Designing a minibinder for an Enterococcus PTS EIIA protein

The target is a PTS EIIA type-4 domain-containing protein from Enterococcus.

Target sequence: MRAIILVGHGLGCIGMKESAEMILGKQDNLFAVPLQTEENITEYIEKLAAFCIKVKEDYSEILFLADIKGGTPAKAAALVSKQHQLPNSQLIMGYHLALVLSSCLDLQKNASGLIAETTPMIQEFSL

Starting binder sequence: MTREPMASVRARVDAMPPDAQEEFHRRLGRALAEDSARLSGGVDFPPPTTRAGALILLAIAVRRDRRRAERIVDRVEREVRRRARRR

Backbone model:
């Protein structure tokens, strides 16, 4: 079973989880671990590591979705995955609601497939 | 609430041959986009063409009206199966 872990700056990832669950109903395998304003990078890495150590006991696969490429949450996810040898872990950087929804709806699709199918859902519509 | 109907639809689609699955997702995305336009006073966004897009629209439709969404799925499935037999 796949755990989906949203990581990002501030309460944005908590709000993203709420938005996804507004559409899909409760998703027991969808989690949010925010980087809070007062946390330094060391504190955040320790918090995320403690969370992932618990999650790997119940899940055989971890998909991280980080809010932005190159941010502290994305770096922390990569470090925690390596340091704790998280099995079958993947990291996507730059989430949007369609990506989060598709990740919940299609648990067998890998990171590249999720990206390919959801990136085109960012579109301009002429007004 | 949305989890059970979505799992049922995914299972039905996954039982189809791969070419029928692609046709099903295209037709489903179009049907759901058209239905959404009718319910929203005619604003017509381009329909999704991928499995992800079709399933997202379906989840939205199921949350709004499960029975209506299931009738759309059933109709699209019949169309795909009927087309497959005529080939």

All structures and outcomes described here are computational predictions for the binding interface, not measurements.

What does F45K do to the starting design, where the binder's loop residue F45 packs against the target's F125? This design is predicted to bind more weakly. The lysine still lies against F125, but the neighbouring binder residue P46 loses its contact there, while the binder's R3 gains a salt bridge to the target's D28. A charged, flexible side chain is probably a poor partner for this aromatic ring.

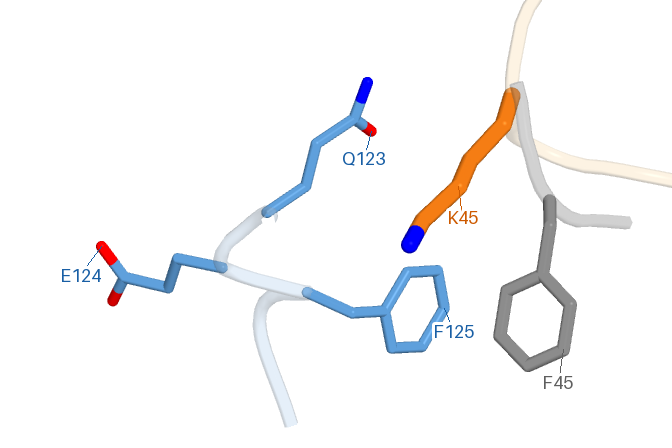
F45K is shown near the target's Q123, E124 and F125, with the old side chain in gray, the new one in orange and target residues in blue. In every panel, a dashed line is a polar contact in that particular model; only those that persist from model to model count as bonds in the text.

What happens with R51F and A52L, in the binder's third helix? R51 forms a salt bridge with the target's D106, and A52 rests on the target's E117 and hydrogen-bonds to it through its own backbone. The modelled interaction gets weaker. L52 keeps that bond and also reaches the target's L105, D106 and K109, but F51 only grazes E117, and the binder's P46 comes off the target's F125. The lost salt bridge may outweigh the added packing, though neither substitution is tested alone.

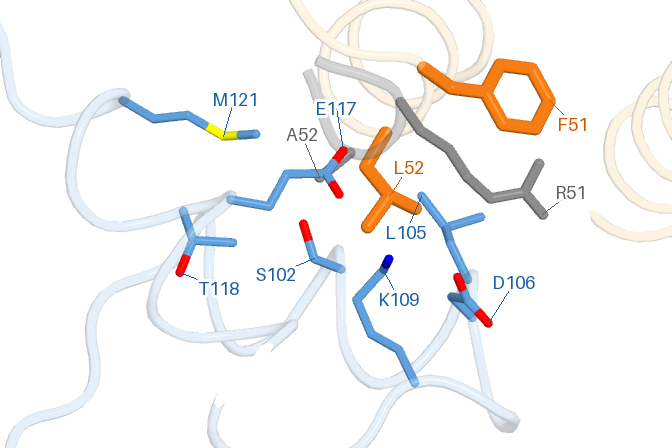
R51F and A52L are shown with target residues including L105, D106, K109 and E117.

How does the starting design take A52P with R63E? Binder A52 sits against the target's E117, while R63, further along the helix, hydrogen-bonds to the backbone of the target's M22 and packs on M22 and I23. The modelled interface deteriorates sharply, and the binder can no longer be placed reliably. Proline has no backbone NH to donate and glutamate reverses the charge at 63, so either could be responsible.

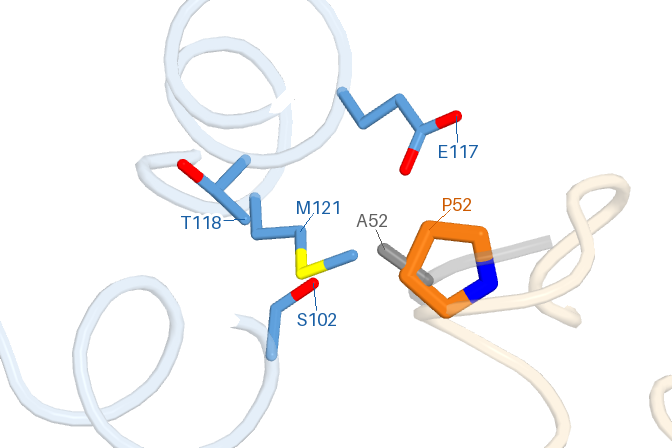
A52P is shown beside the target's S102, E117, T118 and M121.

What about R51Q and A52Y, again replacing the binder residues that meet the target's D106 and E117? The predicted effect is strongly negative, with no dependable binding arrangement. Glutamine cannot form a salt bridge and tyrosine may be too bulky here, but their effects cannot be separated.

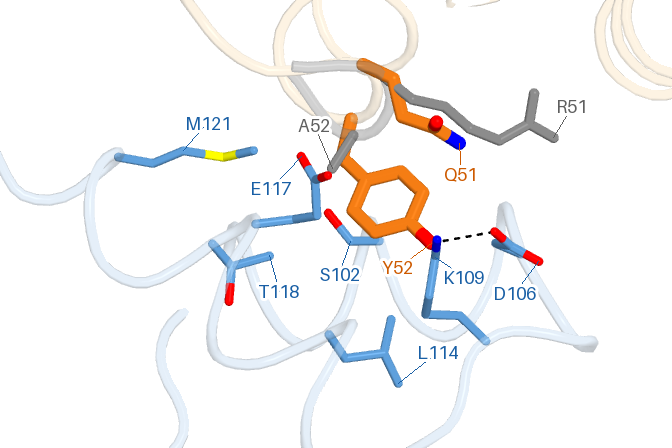
R51Q and A52Y are shown with target residues including S102, D106, K109 and E117.

What follows from F45V with R63A, which shorten the binder side chains lying on the target's F125 and on its M22 and I23? Predicted binding is about the same, so the starting design stays. V45 only brushes F125 and A63 only brushes I23, while the binder's I60 now packs on I23. That new contact may offset the losses, or the two long side chains may contribute little.

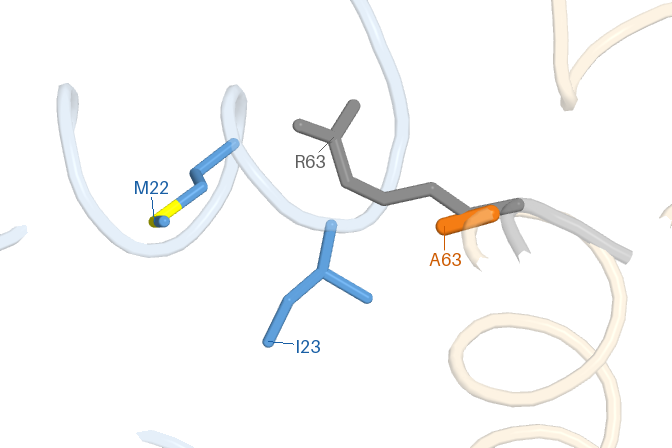
R63A is shown next to the target's M22 and I23.

What does G53K do in the third helix, where the binder's glycine just grazes the target's M121? It is predicted to impair binding, and the binder's position becomes uncertain. There may be too little room for a long, charged side chain beside that methionine.

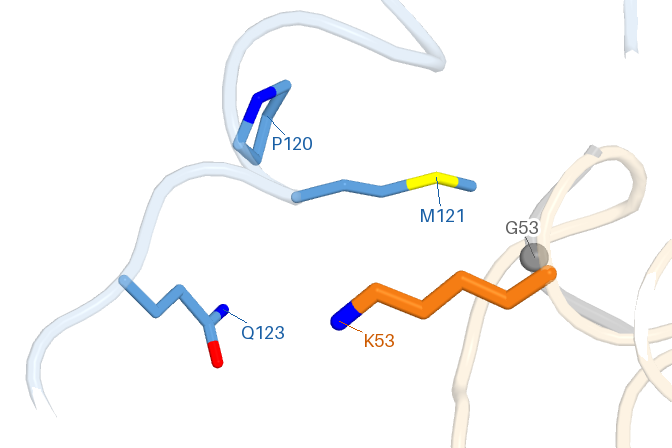
G53K is shown near the target's P120, M121 and Q123.

And T2S, in the first helix, where the binder's threonine has no consistent contact with the target? The modelled interface is essentially unchanged. Serine makes no lasting contact either, and the substitution is not kept.

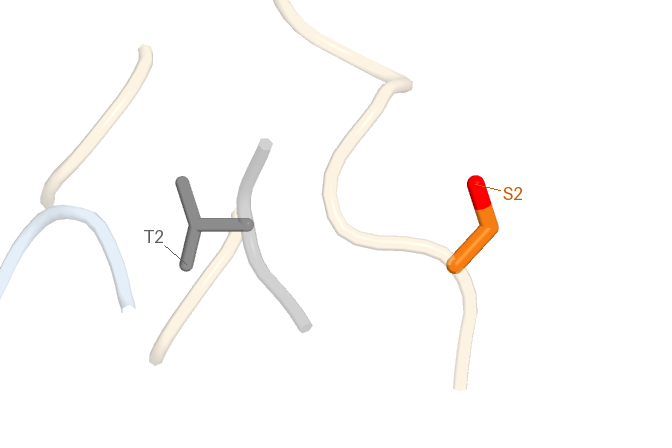
T2S is shown with the old binder laid onto the new pose and no target residue close enough to draw.

How does A52N fare alone, replacing the binder alanine that lies against the target's E117? The design is predicted to bind more weakly and has no well-defined placement. Asparagine's short amide may fit poorly here, although there are no reliable contacts to confirm this.

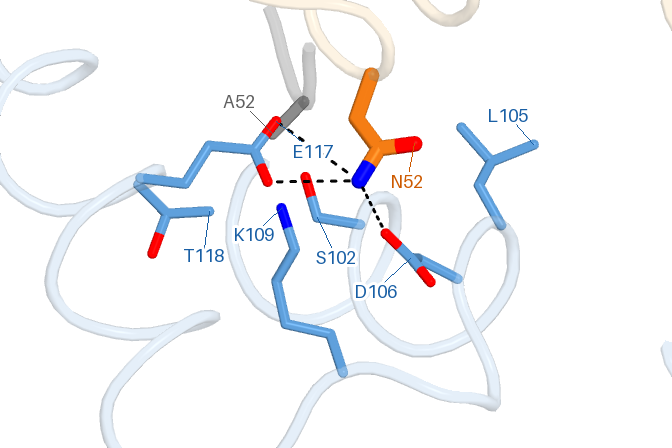
A52N is shown with target residues including S102, D106, K109 and E117.

What does A52H do to the same alanine, with its backbone hydrogen bond to the target's E117? The modelled interaction gets stronger, and this becomes the best design so far. H52 keeps the bond, packs on the target's S102, D106, K109 and E117, and hydrogen-bonds to D106. The binder's R51 adds a backbone hydrogen bond to E117, and its I60 settles on the target's I23. Histidine seems to offer both the shape and the hydrogen bonding this polar site needs, since asparagine suggests that polarity alone is not enough.

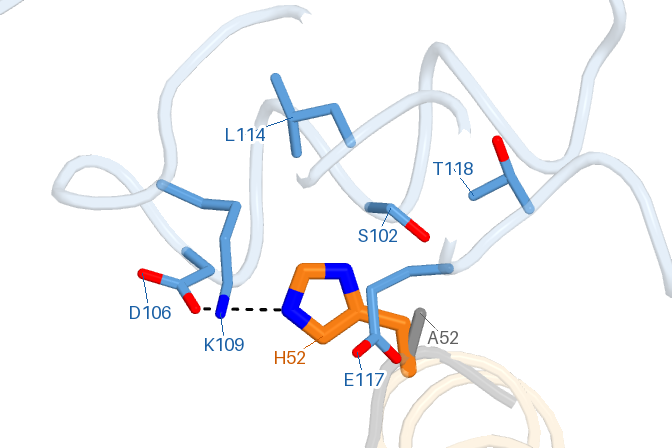
A52H is shown with target residues including S102, D106, K109 and E117.

With H52 in place, what comes of R3M and D44Q? The binder's R3, in the first helix, lightly touches the target's L24, and its loop residue D44 lightly touches the target's F125. The pair is predicted to improve binding, and both are carried forward. M3 packs on the target's L24, Q27 and L105, while Q44 remains at the margin of F125. Methionine covering two leucines is the likelier explanation, but a contribution from Q44 cannot be excluded.

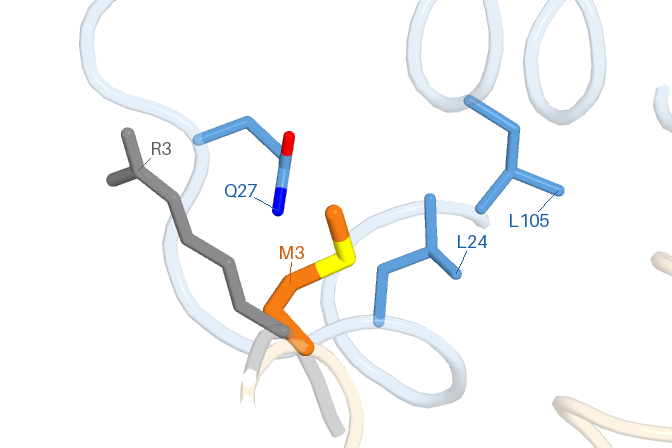
R3M is shown beside the target's L24, Q27 and L105.

What is the effect of I56V on the best design so far? In the starting design, this third-helix isoleucine packs against the target's A98, L101 and M121. The variant is predicted to bind far more weakly, with no trustworthy placement. Valine is only one carbon smaller, which suggests that this hydrophobic patch needs to be filled closely.

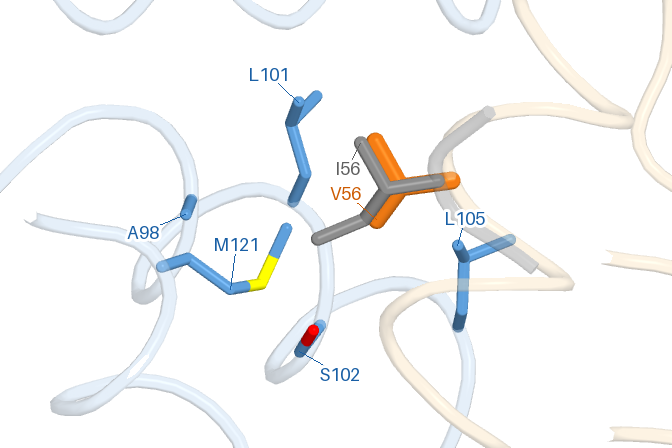
I56V is shown with the target's A98, L101, S102, L105 and M121.

What about P5V, at a first-helix position of the binder that makes no regular contact with the target? The modelled interface improves, and V5 joins the best design so far. Valine makes no regular contact either, so contacts do not explain the gain. Removing proline might change how the start of the helix sits.

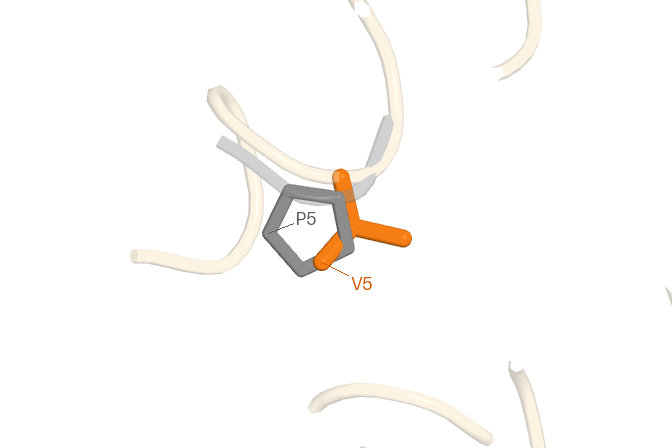
P5V is shown with no target residue close enough to draw.

How does T50Y turn out, given that the binder's loop residue T50 packs on the target's E117 and hydrogen-bonds to its backbone? The modelled interaction gets much weaker. Tyrosine lies against the target's E117 and P120, and the binder's I56 gains contact with the target's M121, but the hydrogen bond from position 50 is gone. The large ring probably cannot put its hydroxyl where threonine does.

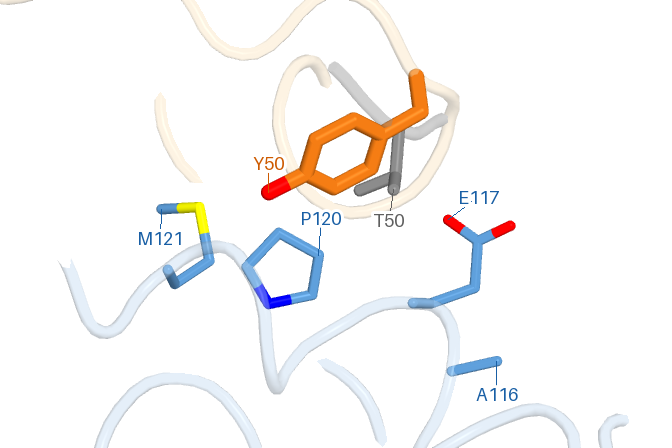
T50Y is shown near the target's A116, E117, P120 and M121.

What does L39R do in the binder's second helix, where the leucine has no stable contact with the target? The predicted effect is neutral. Arginine finds no partner on the target either, and L39 stays.

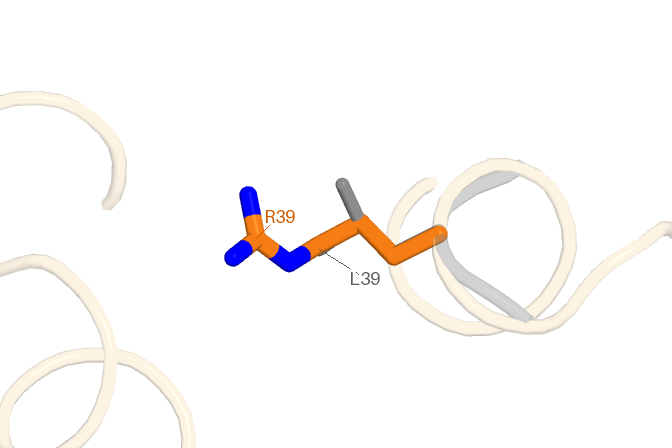
L39R is shown with no target residue near enough to draw.

And S8N, at a first-helix serine of the binder that does not engage the target? Predicted binding hardly changes, and S8 is retained. Asparagine also stays out of the interface, which probably explains the indifference.

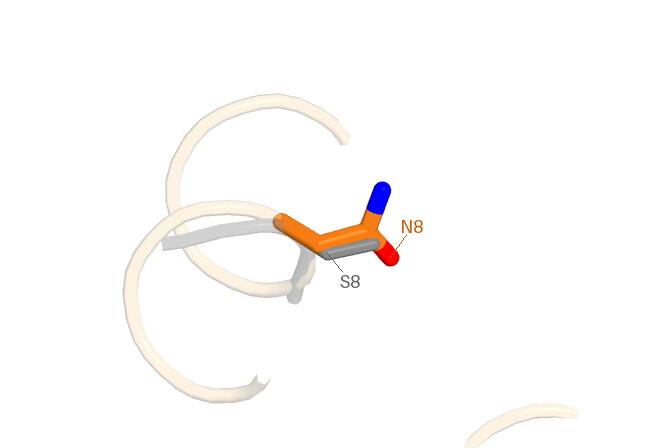
S8N is shown without target residues, as none is close enough to draw.

What happens with M3A and V9I, when the binder's M3 packs on the target's L24 and L105 and its V9 makes no sustained contact? The design is predicted to bind more weakly. A3 only skims the target's L24 and Q27, and I9 stays out of contact, though the binder's I56 picks up the target's M121. The result fits a useful role for methionine's packing, without isolating it from V9I.

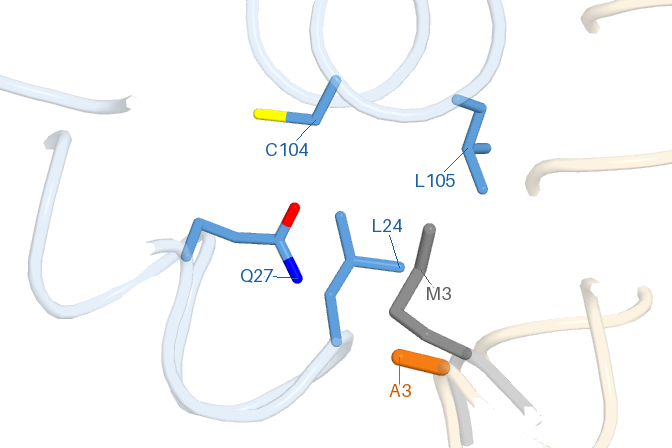
M3A is shown beside the target's L24, Q27, C104 and L105.

How do T50S and R63P fare together? Binder T50 hydrogen-bonds to the backbone of the target's E117, and R63 packs on the target's M22 and bonds to its backbone. The modelled interface deteriorates. S50 preserves the bond and adds one to the E117 side chain, whereas P63 only grazes the target's I23. Since alanine at 63 is tolerated alongside F45V, proline's disruption of the helix is a plausible cause, though serine may share the responsibility.

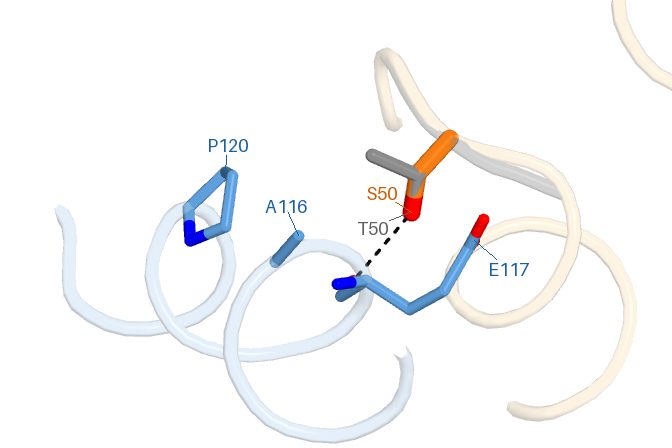
T50S is shown near the target's A116, E117 and P120.

The best design overall carries R3M, P5V, D44Q and A52H. It is predicted to bind far more tightly than the starting design, and its interface is modelled with confidence.

Final binder sequence: MTMEVMASVRARVDAMPPDAQEEFHRRLGRALAEDSARLSGGVQFPPPTTRHGALILLAIAVRRDRRRAERIVDRVEREVRRRARRR

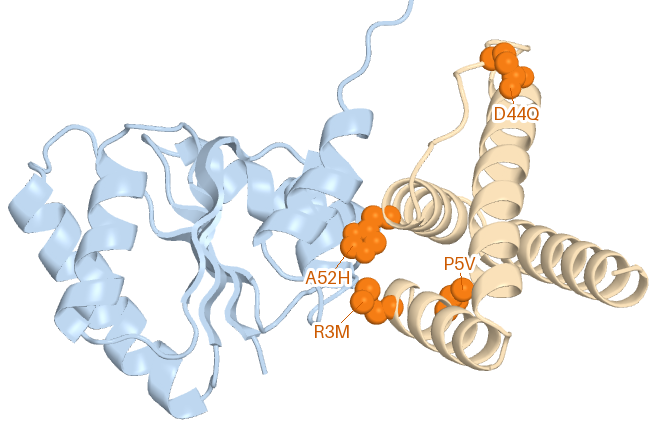
The final complex is shown with the target in pale blue, the binder in pale orange and the side chains that differ from the start as orange spheres.

The predictions favor a binder that covers this target's hydrophobic patches closely: isoleucine at binder position 56 on the target's A98 and L101, methionines at 3 and 6 on its L105, with M3 also reaching L24, and I60 on its I23. At the target's F125, they favor the binder's F45 and P46 over a lysine at 45. Valine is preferred to proline at binder position 5, for reasons the contacts do not reveal.

On the polar side, they favor a small hydroxyl-bearing residue at binder position 50 to bond with the backbone of the target's E117, arginine at 51 to pair with its D106, and histidine at 52 to bond with its S102, D106 and E117. The binder's R63 reaches the target's M22 but appears less essential. The predictions argue against shortening I56 or placing tyrosine at 50, asparagine at 52 or lysine at 53. On the weaker evidence of paired substitutions, they also discourage removing the charge at 51 or introducing proline into the third helix.